# Shaping a minibinder for a HEPN domain-containing protein

The starting design is a 64-residue minibinder that lays its second and third helices against a HEPN domain-containing protein from the Microgenomates group. All structures and outcomes here are computed predictions rather than measurements, and real binding may differ.

Target sequence: MQSKEKEEFINAWVKSGQEDLDVAEDLFKKKRYSYSLFFCHLSLEKILKAVFIAKNDDAPPPLHDLIKLCQKCGIKLNESKVKDLTEISSFNIEARYDVMKEKLYKKATVIFTKGYLSKTTLLFKQFEKLIS

Starting binder: MKNLTPKEIIEIMKEDPGSLTIDEIQELKDSAPRQVFKNGGSYKLAEEVLSVADEAFLEVLFNN

Modelled complex:
Amino acid sequence: MQSKEKEEFINAWVKSGQEDLDVAEDLFKKKRYSYSLFFCHLSLEKILKAVFIAKNDDAPPPLHDLIKLCQKCGIKLNESKVKDLTEISSFNIEARYDVMKEKLYKKATVIFTKGYLSKTTLLFKQFEKLIS
Amino acid sequence: MKNLTPKEIIEIMKEDPGSLTIDEIQELKDSAPRQVFKNGGSYKLAEEVLSVADEAFLEVLFNN
Repeated sequence: MQSKEKEEFINAWVKSGQEDLDVAEDLFKKKRYSYSLFFCHLSLEKILKAVFIAKNDDAPPPLHDLIKLCQKCGIKLNESKVKDLTEISSFNIEARYDVMKEKLYKKATVIFTKGYLSKTTLLFKQFEKLIS
Repeated sequence: MKNLTPKEIIEIMKEDPGSLTIDEIQELKDSAPRQVFKNGGSYKLAEEVLSVADEAFLEVLFNN
């Protein structure tokens, strides 16, 4: 891929991930907590895929597990980040499968959701720094 | 889903997003970088897939 096209494509993934965070904040304000958490996962998936493209000049694997994506990007994680990313990865899985949607809905309290919105925002910024 | 072009993906997501599952939207979205890197597809259309997929997710989540 030519350098300018690669940069534009990476920036599009970064922008799309930031827009997902904005959607997650709006859904939180609308009291749609489980949907907010779904977009938290989606935002981190997109930024990690942007990191993958930047480092490898190749299509990222079709993975949704944030730990596996970090491993593919060569990102080292401390214990705290492993715990947070594991939980955030579950938001995508639980939203995708009917039998698990009830589980996500029940744990998506105001406090839980606000906490993971904050953690997602910080993680997004940390991953974004790996592109530049 | 078959190997759809970015234009076909965009049309499906815009015309009847309520007919798609979350899994189907994810699969179509995941194909966007492959179309650029492996098939020489348009970066601009692949970028539009990302935006249209977000709108489709919202429609499926809020469909009432």

Along the binder's second helix, Lys29 and Asp30 form salt bridges with the target's Glu45 and Lys49, while Pro33 and Phe37 gather around target Phe9. On the third helix, Leu50 rests on target Trp13, Asp54 pairs with target Lys46, and Phe57, Leu58, Leu61 and Phe62 cover a hydrophobic patch around the target's Tyr35, Phe38 and Phe39. This design serves as the current lead until a candidate improves on it.

## 1. Val36 to Ser and Glu47 to Arg

What happens when the binder takes Val36 to Ser in its second helix and Glu47 to Arg in its third? The candidate is predicted to bind more weakly and is set aside. Val36 has no consistent partner in the current lead, and Glu47 lies against target Ala12. The mutant cannot be placed reliably on the target, so neither mutation can be singled out.

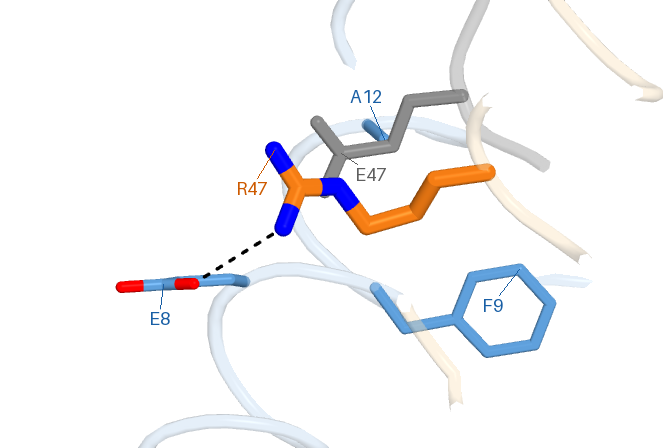
Binder Glu47 to Arg, with the old side chain in gray, the new one in orange, and target Glu8, Phe9 and Ala12 in blue. The close-ups each come from a single predicted structure, whose polar contacts are dashed; a bond that most other predictions lack is treated as absent in the text.

## 2. Phe62 to Leu

How does Phe62 to Leu, at the end of the third helix, affect the binder? Predicted binding is about the same, and the current lead stays. The ring touches target Leu27, Arg32 and Tyr35, whereas leucine reaches only Tyr35, and binder Leu61 loses target Phe39. The extra packing apparently adds little.

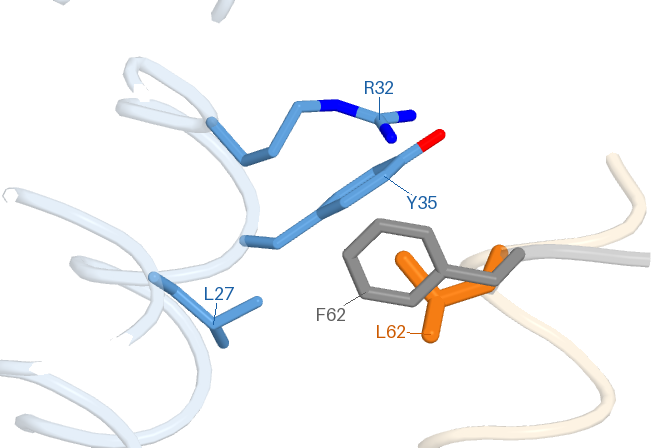
Binder Phe62 to Leu beside target Leu27, Arg32 and Tyr35.

## 3. Asp54 to Ser

What comes of removing a charge midway along the third helix, with Asp54 to Ser? This candidate is predicted to bind more tightly and becomes the current lead. Aspartate forms a salt bridge with target Lys46 but also sits near the target's acidic Glu19 and Asp20. Serine hydrogen-bonds to both Asp20 and Lys46, probably relieving repulsion while preserving a polar link. Elsewhere, binder Leu58 gains target Val23, and binder Phe37 loses target Ile53.

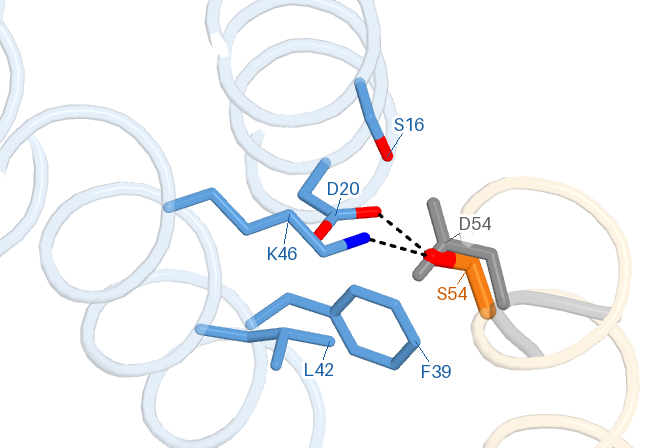
Binder Asp54 to Ser among target Ser16, Asp20, Leu42 and Lys46.

## 4. Leu58 to Ile

Does the third helix distinguish between isomers, as in Leu58 to Ile? It does: weaker binding is predicted, so leucine stays. Leucine contacts target Val23, Leu27 and Phe39, while isoleucine retains only Phe39. Branching closer to the backbone seems to fit this hydrophobic surface less well.

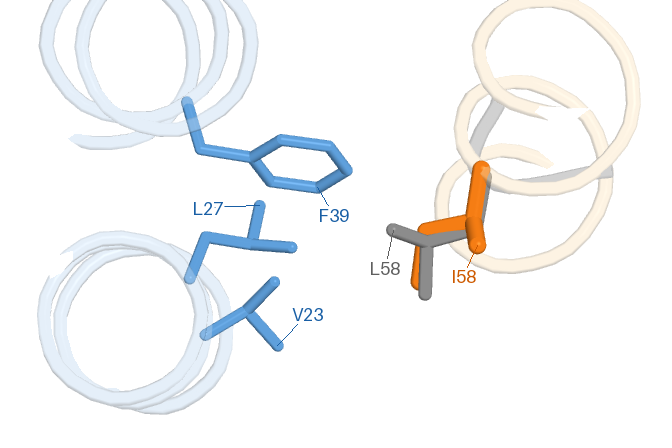
Binder Leu58 to Ile facing target Val23, Leu27 and Phe39.

## 5. Glu47 to Asp

What if Glu47 to Asp shortens a side chain while keeping its charge? The candidate is predicted to bind more weakly and is dropped. In the current lead, glutamate rests on target Ala12 and forms a salt bridge with target Lys15. Aspartate keeps the bridge but loses Ala12, suggesting that glutamate's extra methylene supplies useful packing.

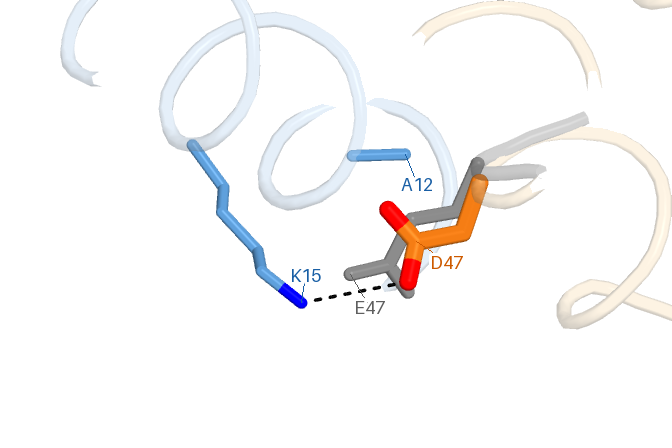
Binder Glu47 to Asp near target Ala12 and Lys15.

## 6. Phe37 to Ala

How does the binder respond to Phe37 to Ala in the second helix? It is predicted to bind far more weakly, and the mutation is discarded. The ring lies between the target's Met1 and Phe9 and its loop of Asp57, Asp58 and Ala59. No dependable arrangement emerges with alanine, plausibly because a methyl group leaves that space unfilled.

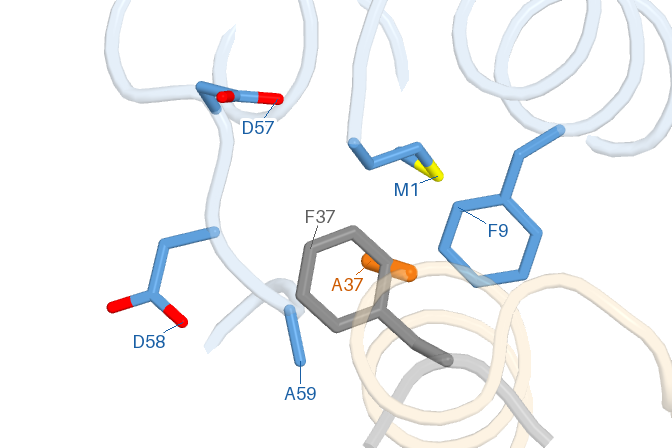
Binder Phe37 to Ala, overlaid on the earlier design's pose, with target Met1, Phe9, Asp57, Asp58 and Ala59.

## 7. Phe62 to Lys

What does a positive charge do near the binder's end, with Phe62 to Lys? Predicted binding hardly changes, so the current lead stands. Lysine gives up target Leu27 and Arg32 and only grazes Tyr35. Binder Phe57 and Leu58 also lose target Phe39 and Val23, respectively. As with leucine, the result suggests that little depends on a ring here.

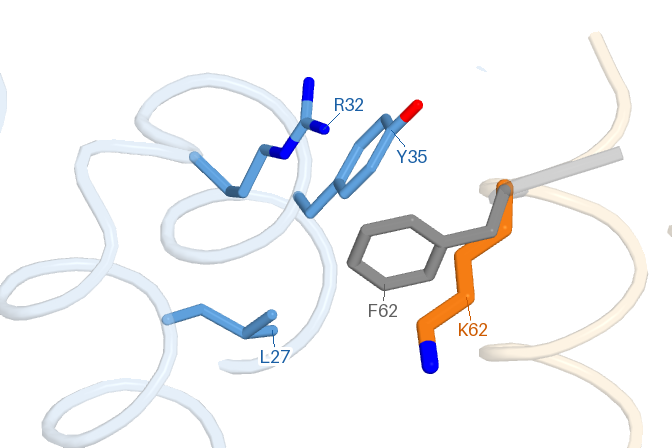
Binder Phe62 to Lys beside target Leu27, Arg32 and Tyr35.

## 8. Lys29 to Gln

What follows when Lys29 to Gln neutralizes a site on the second helix? The binder is predicted to bind more weakly, and lysine is retained. Lysine lies along target Leu42 and pairs with target Glu45, although the target's Lys49 is close. Glutamine merely brushes target Leu42 and Lys46. The salt bridge and packing appear to be worth more than the nearby like charge costs.

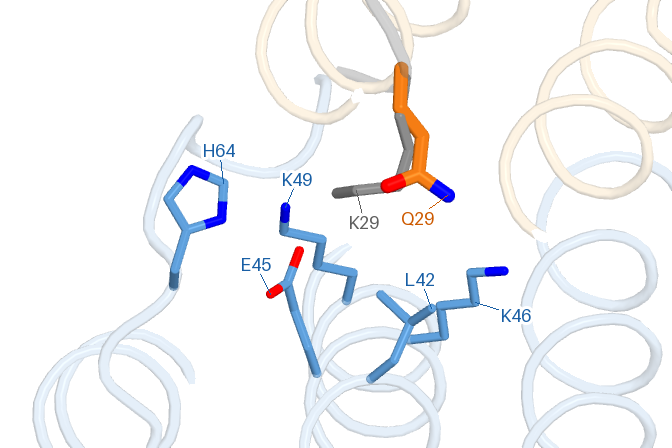
Binder Lys29 to Gln among target Leu42, Glu45, Lys46 and Lys49.

## 9. Ile22 to Phe

Does Ile22 to Phe, early in the second helix, make a difference? Binding is predicted to be much the same, and isoleucine stays. The ring keeps contact with target Arg96 but trades target Phe38 for Ala95. Binder Tyr43 moves from target Glu5 to Glu8, and binder Phe57 loses target Phe39. The added bulk seems to rearrange the packing without improving it.

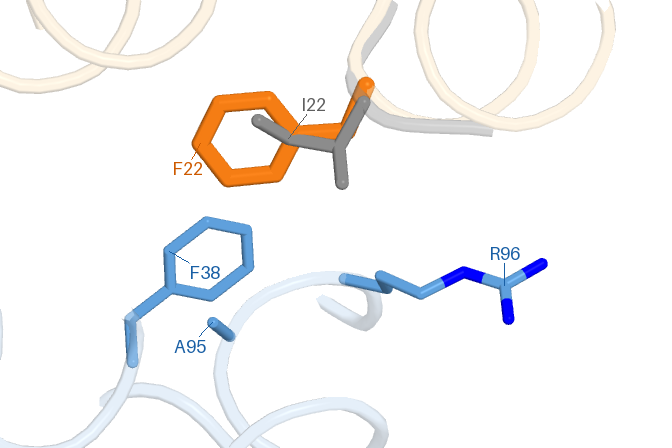
Binder Ile22 to Phe near target Phe38, Ala95 and Arg96.

## 10. Leu50 to Ser and Phe57 to Pro

How does the third helix fare with Leu50 to Ser and Phe57 to Pro together? Far weaker binding is predicted, and both are left behind. In the current lead, Leu50 covers target Trp13 and Ser16, and Phe57 meets target Phe38, Phe39 and Leu42. The candidate finds no convincing position on the target. Lost hydrophobic surface and proline's tendency to disrupt helices are both plausible causes, which this pairing cannot separate.

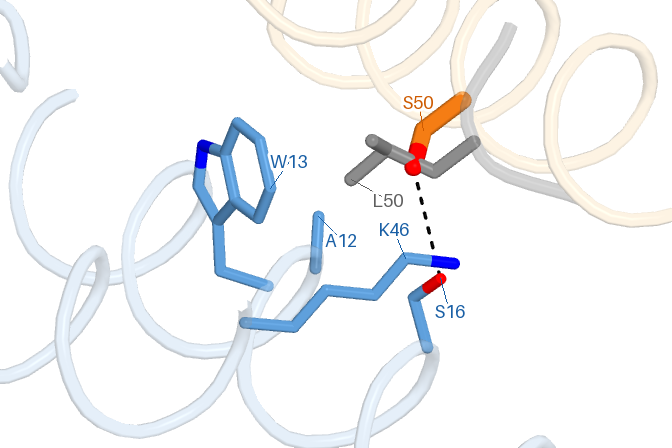
Binder Leu50 to Ser with target Ala12, Trp13, Ser16 and Lys46.

## 11. Phe37 to Met

What happens when Phe37 to Met exchanges a ring for a flexible chain? The candidate is predicted to bind more tightly and takes over as the current lead. Methionine keeps target Phe9, Asp58 and Ala59, leaves Met1 and Asp57, and reaches Ile53. Binder Lys38 gains a salt bridge with target Asp58, and binder Glu47 touches target Phe9. Taken with the alanine result, this suggests a site that needs hydrophobic bulk and rewards an adaptable shape.

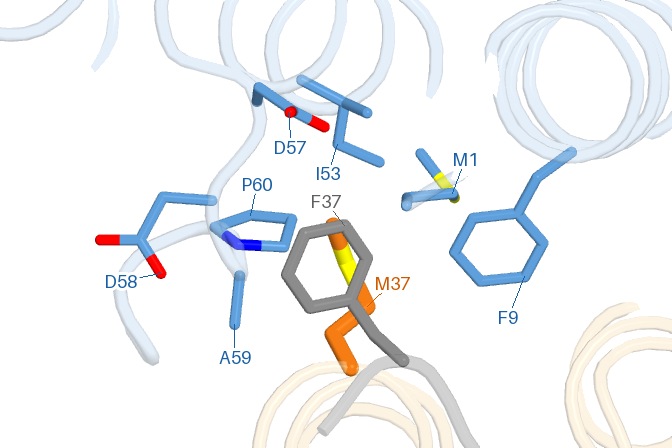
Binder Phe37 to Met among target Phe9, Ile53, Asp58 and Ala59.

## 12. Tyr43 to Ala and Phe62 to Leu

What is the effect of Tyr43 to Ala and Phe62 to Leu, at opposite ends of the third helix? Tighter binding is predicted, and both mutations enter the current lead. Tyrosine touches target Met1, Glu5 and Phe9, whereas alanine sits against Glu8 and Phe9. Leu62 again keeps only target Tyr35.

Binder Val36 now reaches target Phe9, Met37 gains target Trp13, and Glu47 pairs with target Lys15. Meanwhile, binder Pro33, Arg34 and Met37 lose target Phe9, Ala59 and Asp58, respectively. Since Phe62 to Leu alone is neutral in the starting design, alanine is the likelier contributor, perhaps by letting its neighbors settle, though it is not tested alone.

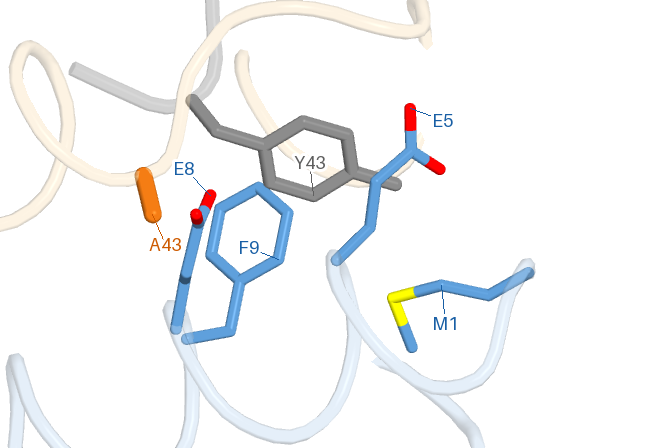
Binder Tyr43 to Ala beside target Met1, Glu5, Glu8 and Phe9.

## 13. Asp30 to Lys

What does reversing a charge on the second helix, with Asp30 to Lys, bring? This candidate is predicted to bind much more weakly and is rejected. Despite lying near target Glu45, aspartate forms a salt bridge with the target's Lys49, hydrogen-bonds to its His64 and touches its Pro62. The mutant yields no trustworthy complex, probably because lysine breaks those polar links and faces another positive charge.

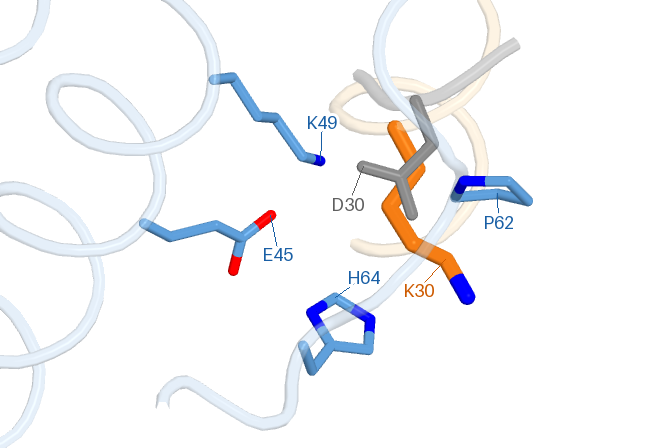
Binder Asp30 to Lys with target Glu45, Lys49, Pro62 and His64.

## 14. Gln26 to Thr

How about Gln26 to Thr, one helical turn earlier? Predicted binding is essentially unchanged, and glutamine remains. Threonine still rests against target His64 but lacks glutamine's hydrogen bond to target Asn92. That bond may contribute little, as often happens when water can satisfy the same groups.

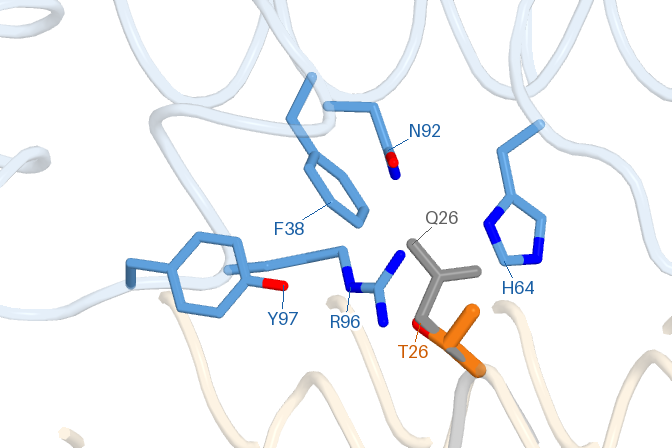
Binder Gln26 to Thr near target Phe38, His64 and Asn92.

## 15. Phe57 to Met

What does Phe57 to Met do in the third helix? The candidate is predicted to bind about as tightly as the current lead and is not adopted. Both side chains contact target Phe38 and Leu42, so hydrophobic coverage may matter more here than aromaticity. New packing of binder Glu47 on target Lys15 and binder Leu50 on target Lys46 brings no evident benefit.

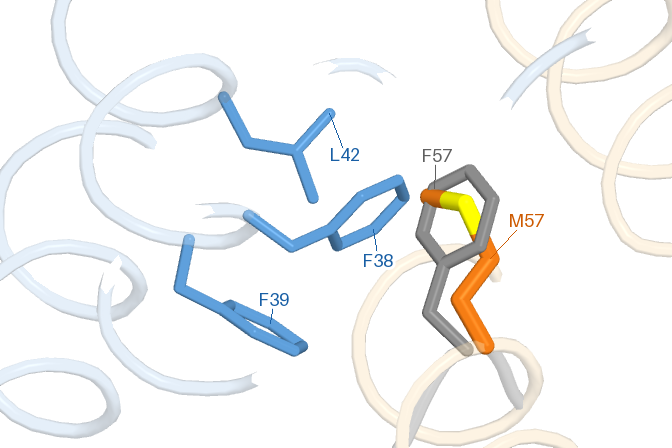
Binder Phe57 to Met facing target Phe38, Phe39 and Leu42.

## 16. Ala43 to Met and Ser54 to Thr

What if two small residues grow, through Ala43 to Met and Ser54 to Thr? The prediction is for weaker binding, so neither is kept. Methionine retains target Glu8 and Phe9, and threonine preserves the hydrogen bonds to target Asp20 and Lys46 while also touching Glu19. Some packing is gained elsewhere, but binder Asp30 loses its hydrogen bond to target His64, and binder Met37 and Ala46 lose target Trp13 and Phe9, respectively. Added bulk at either site may unsettle the wider fit.

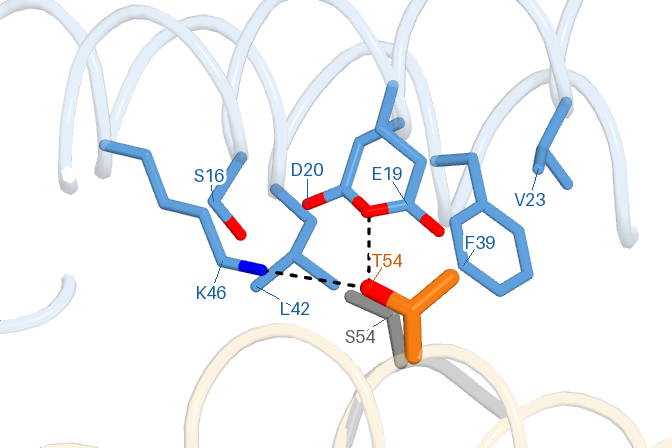
Binder Ser54 to Thr among target Ser16, Glu19, Asp20 and Lys46.

## 17. Glu47 to Met and Leu50 to His

How do Glu47 to Met and Leu50 to His behave on adjacent turns of the third helix? The candidate is predicted to bind far more weakly, leaving the current lead in place. Methionine touches target Ala12, Trp13 and Ser16 but forfeits the salt bridge with Lys15. Histidine keeps target Trp13, leaves Ser16, lies against Lys46 and hydrogen-bonds to Glu45.

The binder shifts, gaining hydrogen bonds along its second helix while its Ile22 and Lys29 lose target Phe38 and Leu42. The missing bridge or a polar ring in leucine's place could be responsible, but the contacts do not settle which.

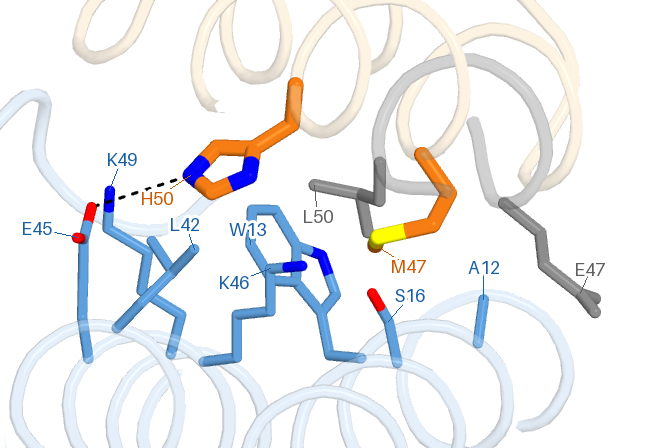
Binder Glu47 to Met and Leu50 to His with target Ala12, Trp13, Ser16, Glu45 and Lys46.

## The resulting design

The best design is candidate 12, which carries Phe37 to Met, Tyr43 to Ala, Asp54 to Ser and Phe62 to Leu. It is predicted to bind far more tightly than the starting design, and its interface is modelled with confidence.

Final binder: MKNLTPKEIIEIMKEDPGSLTIDEIQELKDSAPRQVMKNGGSAKLAEEVLSVASEAFLEVLLNN

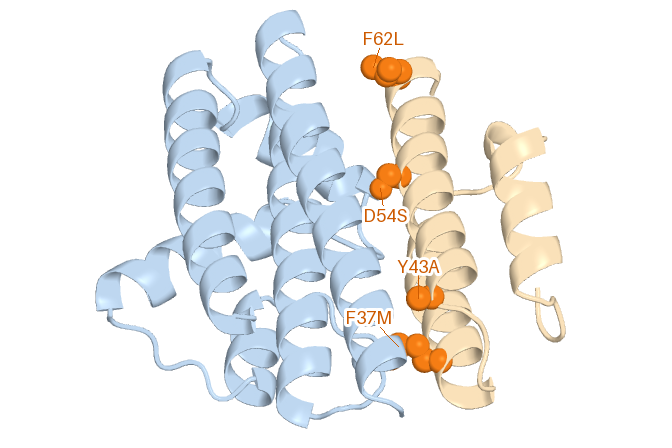
The whole final complex, with the target in pale blue, the binder in pale orange, and side chains that differ from the start as orange spheres.

## What this target wants from a binder

The predictions favor well-fitted hydrophobic side chains in two regions. Around the target's Phe9, Trp13 and Ile53, they favor a long, flexible methionine at binder position 37. A small residue at 43 and leucine at 50 also look useful, although that evidence comes from paired mutations. On the patch spanning target Val23, Leu27, Phe38, Phe39 and Leu42, they favor leucine at 58 and either phenylalanine or methionine at 57.

Among the polar contacts, the predictions favor binder Lys29 opposite target Glu45, Asp30 opposite target Lys49 and His64, and Glu47 reaching both target Ala12 and Lys15. Binder position 54 faces mixed charges and does best with a small, neutral serine that can hydrogen-bond to both kinds.

Binder positions 22, 26 and 62 tolerate the substitutions tried. The changes to avoid, on these predictions, are stripping bulk from 37, neutralizing 29, reversing the charge at 30, shortening 47, placing aspartate at 54 and using isoleucine at 58. Polar residues at 50 and proline within the third helix also warrant caution.